# Substitutions in a minibinder against a DUF721 domain-containing protein

Our target was a DUF721 domain-containing protein from Candidatus Rokubacteria bacterium.

Target sequence: MAEPIRLGDLLTRVPGLDAGLREARLVRAWPEIAGAASARSRAEAIEAGVLRVSVDSSGWLHRLTLEEPRLLARCRAIAPEVNVRAIRFHLASPALGTSPDAVPGAPGAEGEVSP

Starting binder sequence: MNLPLGKEVAREAIALLQRIARRPGLSPEGRREANELIAGFRRFLRRADRYERTRGQMPSAEAREEELRRIKFDFNMNSYLAQEYMPALRRAAQ

Co-folded model of the target and the binder:
């Protein structure tokens, strides 16, 4: 059973991987950070110290933006070594490749009915 | 990130994971996890290849840097998942 160990060794050849793994761990920890709000949001990436989070609705976007200082403090408590400076929230984009209606003008690409 | 190096590592990782996924007696869970990692490294490779083909047509250095950060993050996330799955992959290959 050597292949999984060799996979780990292989991945460490990439410079800066340790820092990247810590960032990835923080992104995976979003449910612990956000609690119930993680049902309506998803941490996507860290870019230049900014954690980017997509949110399902404008109501949740507003609520989470107001809670940013508290959520940021929790990010820093969980992963102080990542040095997260801010959390940026945005509405989830249905047009990207992660949406079934990413094709421009697709028959099912109706405007979202969200209130 | 050194994109040529990351692509080389991803290709080698896929080869290792394919060998793991083909082992006799691998549990359905282990096979699913190995295949998920393979798909993630392949997605990274497709994004990296697309970036290399289109970078000269991107509107700014900032746009290029932003896309590289996203590509790097894809690699890092899949590498993190690989480490998280590693104990289960060991068990699944017995």
């Amino acid at each position: 059973m050597a292949e999984p160990i060799r996979l780990g060794d292989l991945l460490t050849r990439v410079p800066g991987l340790d820092a990247g793994l810590r960032e990835a761990r923080l992104v995976r920890a979003w449910p612990e950070i956000a609690g119930a709000a993680s049902a309506r949001s998803r941490a996507e990436a860290i870019e230049a110290g900014v954690l980017r989070v997509s949110v399902d609705s404008s109501g949740w976007l507003h609520r989470l933006t107001l809670e940013e200082p508290r959520l940021l403090a929790r990010c820093r408590a969980i992963a102080p070594e990542v040095n997260v400076r801010a959390i940026r929230f945005h509405l989830a984009s249905p047009a990207l490749g992660t949406s079934p209606d990413a094709v421009p003008g697709a028959p099912g690409a109706e405007g979202e009915v969200s209130p | 990130m050194n994109l040529p190096l990351g692509k080389e590592v991803a290709r080698e990782a896929i080869a290792l994971l394919q060998r793991i996924a083909r082992r006799p007696g691998l549990s359905p869970e282990g096979r699913r996890e190995a295949n998920e990692l393979i798909a993630g490294f392949r997605r990274f490779l497709r994004r990296a290849d697309r970036y290399e083909r289109t970078r000269g047509q991107m509107p700014s250095a900032e746009a290029r840097e932003e896309e590289l950060r996203r590509i790097k993050f894809d690699f890092n996330m899949n590498s993190y998942l690989a480490q998280e799955y590693m104990p289960a992959l060991r068990r699944a290959a017995q």

Every structure and effect I describe came from a computational model, so these are plausible predictions that no measurement has verified.

## D74A

With D74A in place, predicted binding stayed about level. The binder's Asp74, in helix 3, had no consistent contact with the target, and neither did alanine. Nearby charge pairings rearranged, but the acid itself seemed dispensable. The starting binder remained the reference, by which I mean the best design so far.

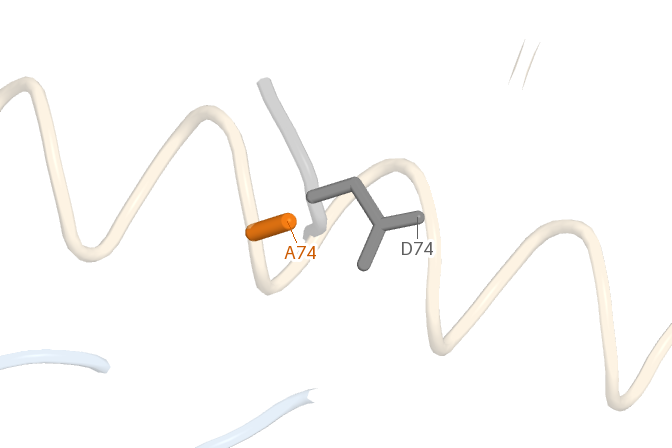
Close-up of D74A, with the old side chain gray and the new one orange; target residues are blue in these views, though none is near enough to be drawn here. The close-ups each come from a single predicted structure, whose polar contacts are dashed; some don't hold up in repeat predictions, and the text doesn't count them.

## L89V

My reading of the prediction was that L89V weakened binding, and the reference kept its leucine. Neither side chain at this helix 3 position engaged the target, although the binder's Leu16 lost touch with target Arg6. The contacts explain little here. Valine is shorter and less suited to helices, so the cost may have arisen within the binder's own fold.

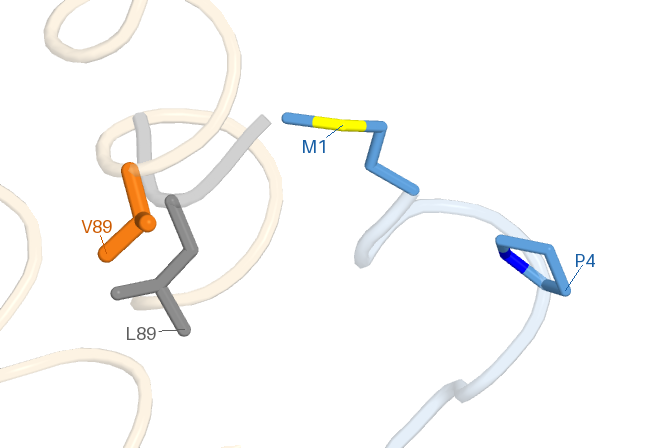
Close-up of L89V with target Met1 and Pro4.

## L17F

Consider L17F. Relative to the reference, predicted affinity was neither raised nor lowered to any clear degree. In helix 1, leucine and phenylalanine both rested against target Leu7. Around them, the binder gained contacts with target Leu7 and Leu17 and gave up others with Arg6 and Leu11. That looked like an even trade, and the substitution was not kept.

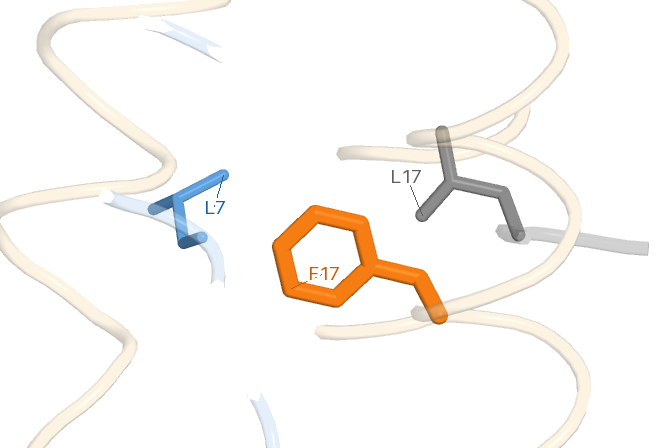
Close-up of L17F with target Leu7.

## F73P

With F73P, predicted binding weakened sharply. The binder's Phe73, in helix 3, had lain across target Glu23, Ala24 and Val27 on a helix and Glu44 and Ala45 on a strand. With proline, the model could not place the binder reliably. Proline both removes the ring and disrupts helical hydrogen bonding, and this design alone could not separate those effects. Phe73 stayed.

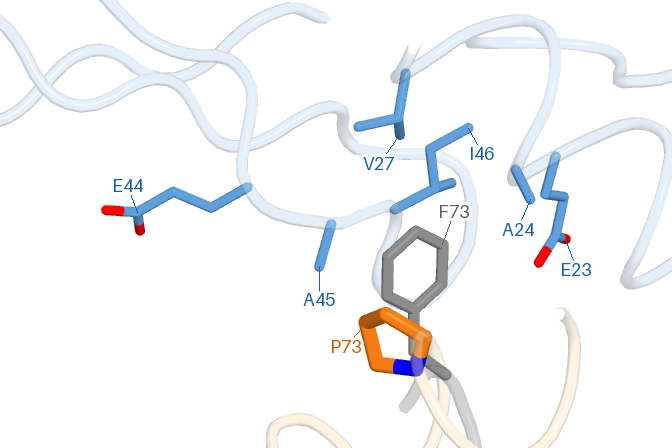
Close-up of F73P, with the variant overlaid on the earlier design's pose, showing target Glu23, Ala24, Val27, Glu44, Ala45 and Ile46.

## I20N

As for I20N, the binder ended up binding worse in the prediction. Its Ile20, in helix 1, had leaned on target Glu3 and Pro4, whereas asparagine found no lasting partner. A small polar amide was probably a poor replacement for hydrocarbon beside a proline ring, and the isoleucine was retained.

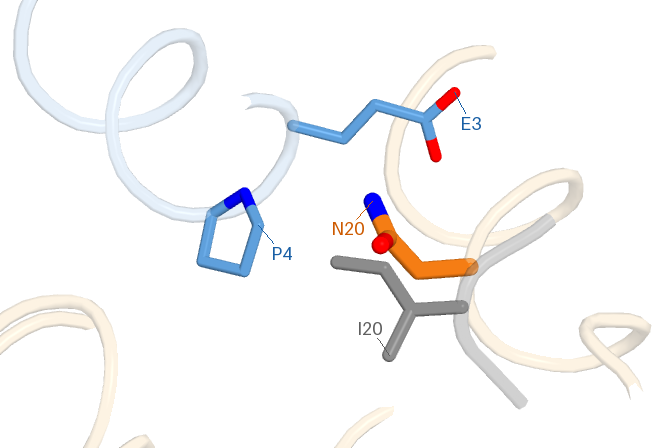
Close-up of I20N with target Glu3 and Pro4.

## E84Y

With E84Y in place, predicted binding fell. Glu84, in the binder's helix 3, had formed a salt bridge with target Arg28. Tyrosine can sometimes stack against arginine, but here it made no stable contact. Losing the charge pair was the likely cost, even though some like-charge encounters elsewhere also disappeared. The reference was unchanged.

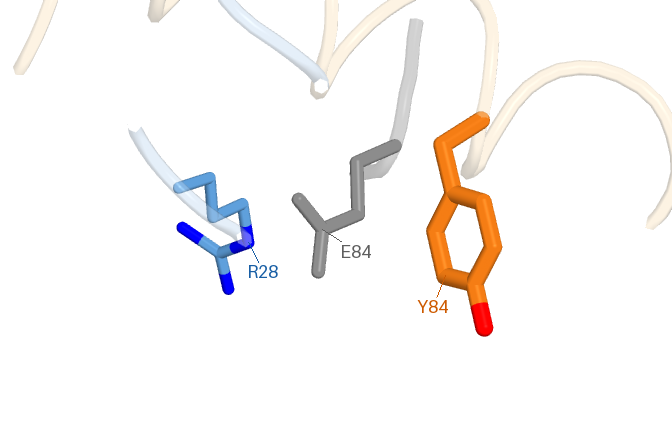
Close-up of E84Y with target Arg28.

## F75M

My guess, going by the model, was that F75M greatly weakened binding. The binder's Phe75 reached from helix 3 to target Val14, and with methionine no dependable bound arrangement emerged. Both residues are hydrophobic, so I inferred that the bulk and rigidity of the ring mattered, perhaps to the binder's fold as well as to the interface. Phe75 was kept.

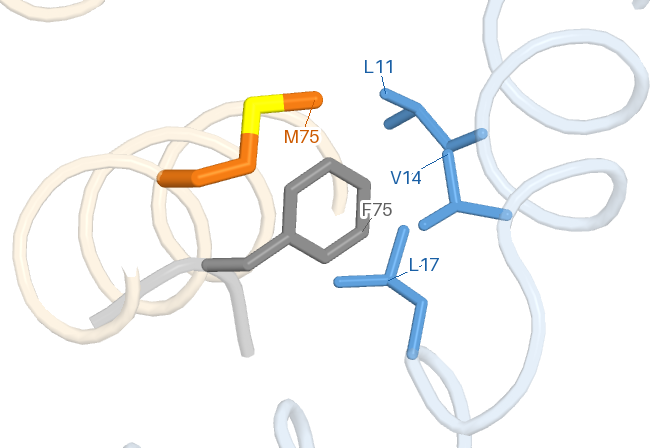
Close-up of F75M with target Leu11, Val14 and Leu17.

## L5M

Consider L5M. Against the reference, the computed affinity was lowered. Leu5, early in the binder's helix 1, had lain against target Arg13, while methionine went to Pro15 instead. The binder's Val9 also lost Arg13, although its Phe75 gained target Leu17. Poorer coverage of the arginine's hydrocarbon stem may have outweighed the gains, and the substitution was dropped.

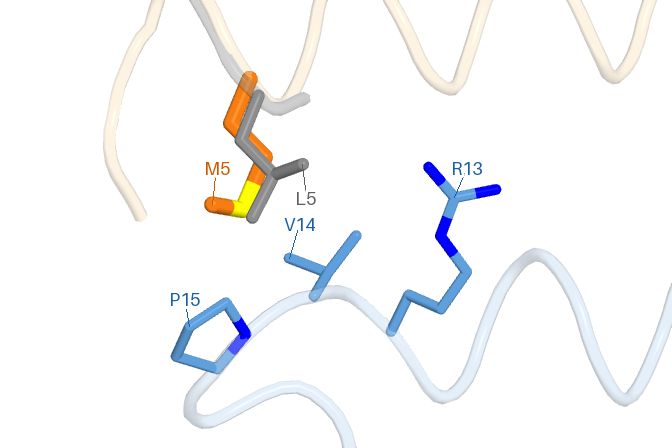
Close-up of L5M with target Arg13, Val14 and Pro15.

## Y80E

With Y80E, modelled binding weakened. The binder's Tyr80, in helix 3, had covered target Ala24, Arg25 and Arg28. Glutamate touched Leu21, Ala24 and Arg25 and formed salt bridges with Arg25 and Arg28, while the neighboring binder residue Leu81 lost Arg28.

Why would those bridges not pay? Exposed charge pairs compete with water, and a flat ring against the arginines was probably worth more. The reference kept its tyrosine.

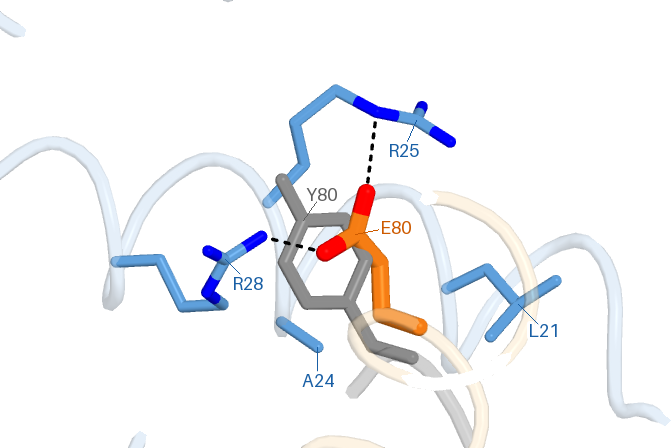
Close-up of Y80E with target Leu21, Ala24, Arg25 and Arg28.

## A13I

As for A13I, the binder was predicted to bind better than before. Its Ala13, in helix 1, had only grazed target Leu7 and Leu10, and isoleucine settled against both. The binder's Phe75 also gained target Leu17 and its Ala82 gained Leu7, while some contacts with Arg6 and Leu11 were lost.

Those surrounding changes had also accompanied L17F, without benefit, so filling the space beside the leucines seemed the better explanation. This design became the reference.

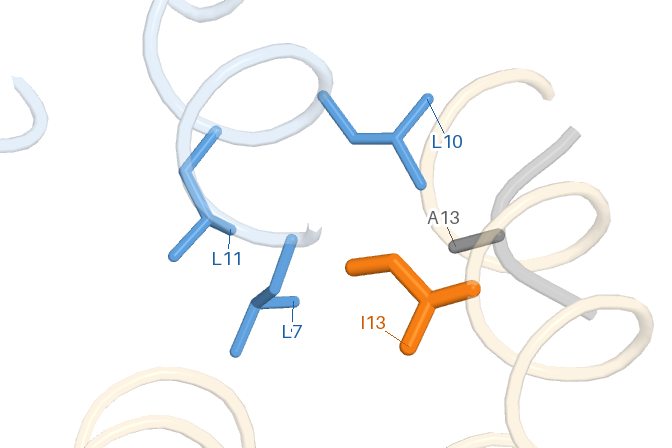
Close-up of A13I with target Leu7, Leu10 and Leu11.

## M77E

With M77E in place, predicted binding fell steeply from the new reference. The binder's Met77, in helix 3, had covered target Ala24 and Val27. Glutamate left both and lay against Arg28 without forming a salt bridge. Putting a charge over a nonpolar patch was probably the problem, and methionine stayed.

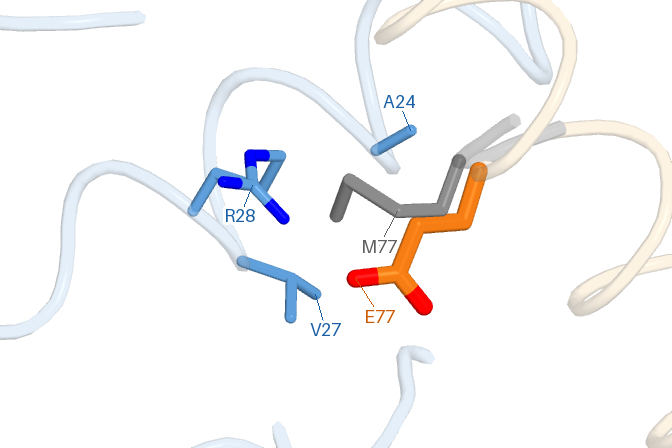
Close-up of M77E with target Ala24, Val27 and Arg28.

## Y80F

From the model, my guess was that Y80F left binding essentially unchanged. Phenylalanine kept the tyrosine's contacts with target Ala24, Arg25 and Arg28, though the binder's Phe73 slipped off Glu44. Set beside Y80E, this suggested that the ring did the work and the hydroxyl added little. The reference stood.

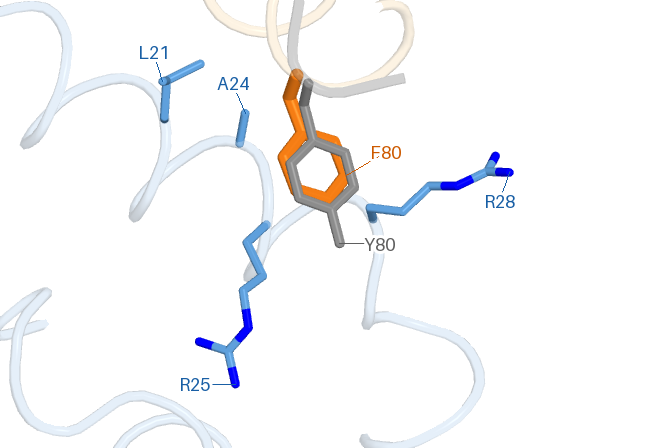
Close-up of Y80F with target Leu21, Ala24, Arg25 and Arg28.

## F73L

Consider F73L. Here the predicted affinity dropped far below that of the reference. Phenylalanine had spanned target Ala24, Val27, Glu44 and Ala45, but leucine merely brushed Val27 and Glu44. Leucine is comfortable in a helix, so backbone disruption was an unlikely cause this time. Together with F73P, the result pointed to a need for the ring's size and reach, and Phe73 remained.

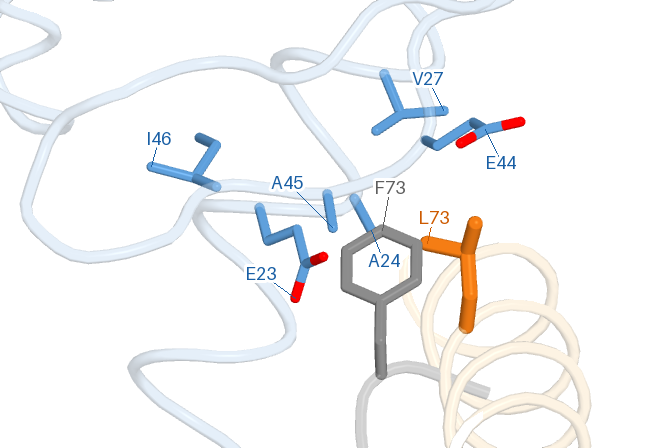
Close-up of F73L with target Glu23, Ala24, Val27, Glu44, Ala45 and Ile46.

## Q83F

With Q83F, binding was predicted to weaken. The binder's Gln83, in helix 3, had been in light contact with target Leu7, Leu11 and Leu21. Phenylalanine pressed against Leu7, Leu10 and Leu21, but the binder shifted on the target. Its Glu12 lost Leu10, its Ile13 lost Leu7, and its Arg69 no longer lay against Glu47. The ring apparently made room for itself at the expense of existing contacts, and it was not kept.

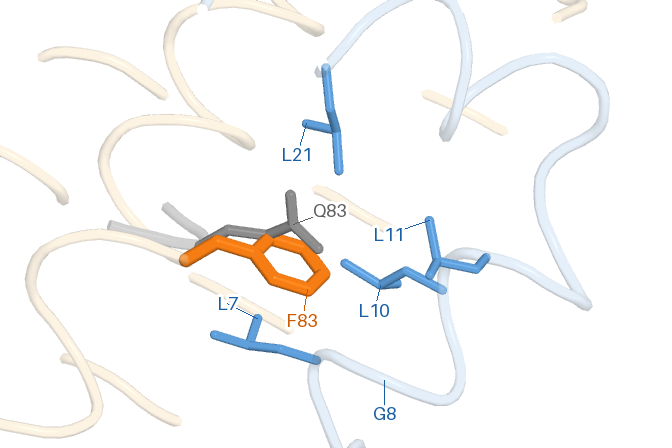
Close-up of Q83F with target Leu7, Gly8, Leu10, Leu11 and Leu21.

## G6I

As for G6I, the binder ended up with better predicted binding. Its Gly6, in helix 1, had offered the target no regular contact, and isoleucine just reached target Val14. So light a touch may not be the whole explanation, since replacing a flexible glycine could also have steadied the helix. The reference now carried A13I+G6I.

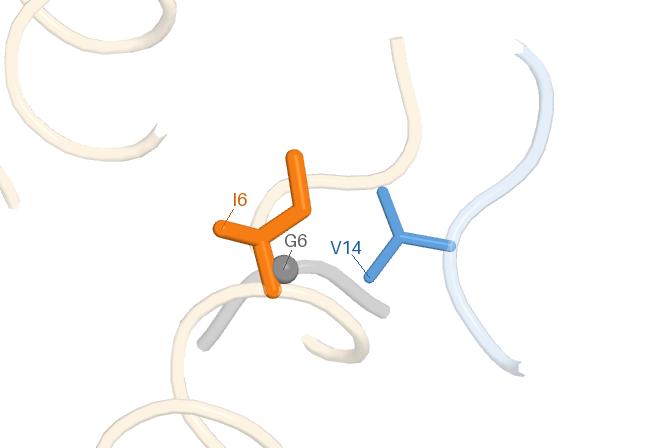
Close-up of G6I with target Val14.

## R69F

With R69F in place, predicted binding rose. The binder's Arg69, in helix 3, had rested on target Glu47 and formed a salt bridge with it. Phenylalanine gave up that bridge and spread across the target's strands, at Ala45, Ile46, Glu47 and Arg52. The binder's Glu66 also gained a salt bridge with Arg52, and its Asn76 reached target Leu17.

Broader packing probably outweighed the lost charge pair, and removing a positive charge near Arg52 may have helped. This substitution joined the reference.

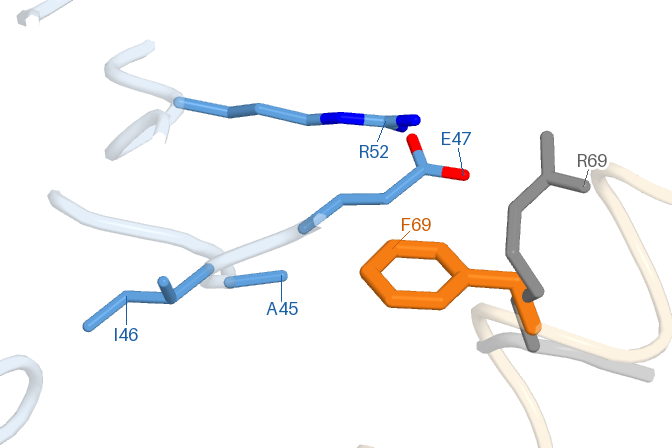
Close-up of R69F with target Ala45, Ile46, Glu47 and Arg52.

## Y85P

My reading of the model was that Y85P weakened binding. The binder's Tyr85, in helix 3, had hydrogen-bonded to target Arg28, which proline did not reach. The binder gained contacts with target Leu11, but its Asn76 lost Leu17 and its Met86 lost Leu7. The missing hydrogen bond, a distorted helix or both could have been responsible. Tyr85 stayed.

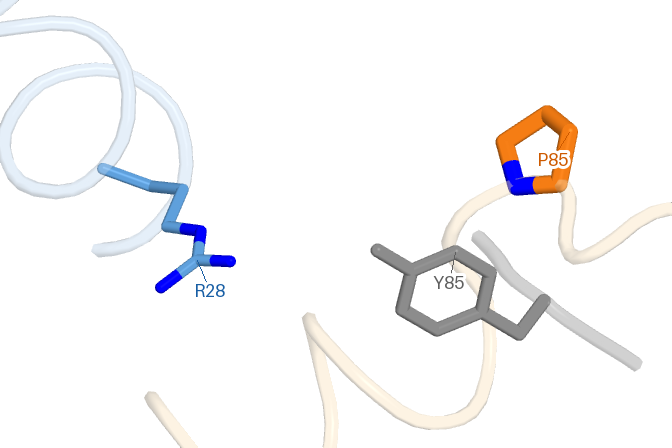
Close-up of Y85P with target Arg28.

## The design with A13I+G6I+R69F

The best design overall carried A13I+G6I+R69F. Its predicted binding was far better than that of the starting binder, and the model was confident about its interface.

Final binder sequence: MNLPLIKEVAREIIALLQRIARRPGLSPEGRREANELIAGFRRFLRRADRYERTRGQMPSAEAREEELFRIKFDFNMNSYLAQEYMPALRRAAQ

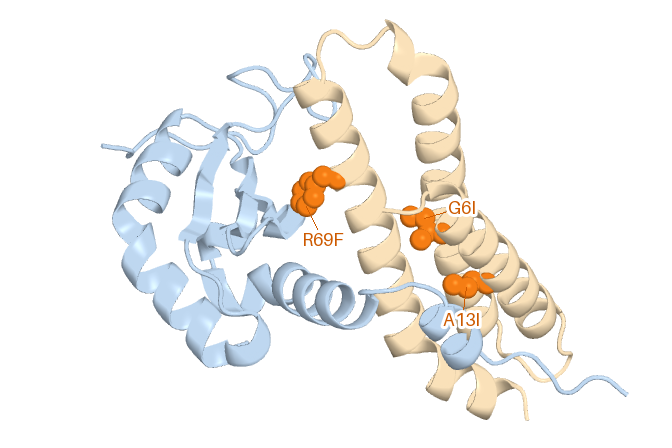
The whole final complex, with the target pale blue, the binder pale orange and the side chains that differ from the start shown as orange spheres.

## What this target asked of a binder

Along helix 1, the predictions favored aliphatic side chains: binder Ile13 against target Leu7 and Leu10, and Ile6 against Val14. They also preferred Leu5 to methionine and Ile20 to asparagine. The binder's Glu8 and Glu12 paired with target Arg13 from start to finish, though neither was varied.

Along helix 3, they favored aromatic rings. Binder Phe69 covered the target's strands, Phe73 bridged strand and helix, and Phe75 met Val14 and Leu17. Either tyrosine or phenylalanine served at position 80, against target Ala24, Arg25 and Arg28. Binder Met77 supplied nonpolar cover for Ala24 and Val27, while Glu84 and Tyr85 were each worth keeping as polar partners for Arg28.

The predictions argued most strongly against removing the ring at binder position 73 or 75, or placing an acid at 77. They also disfavored an acid at 80, a bulky ring at 83, valine at 89 and proline at either helix 3 site tried. Overall, they favored hydrophobic side chains that filled available space without displacing the binder, and an extra salt bridge did not make up for lost packing.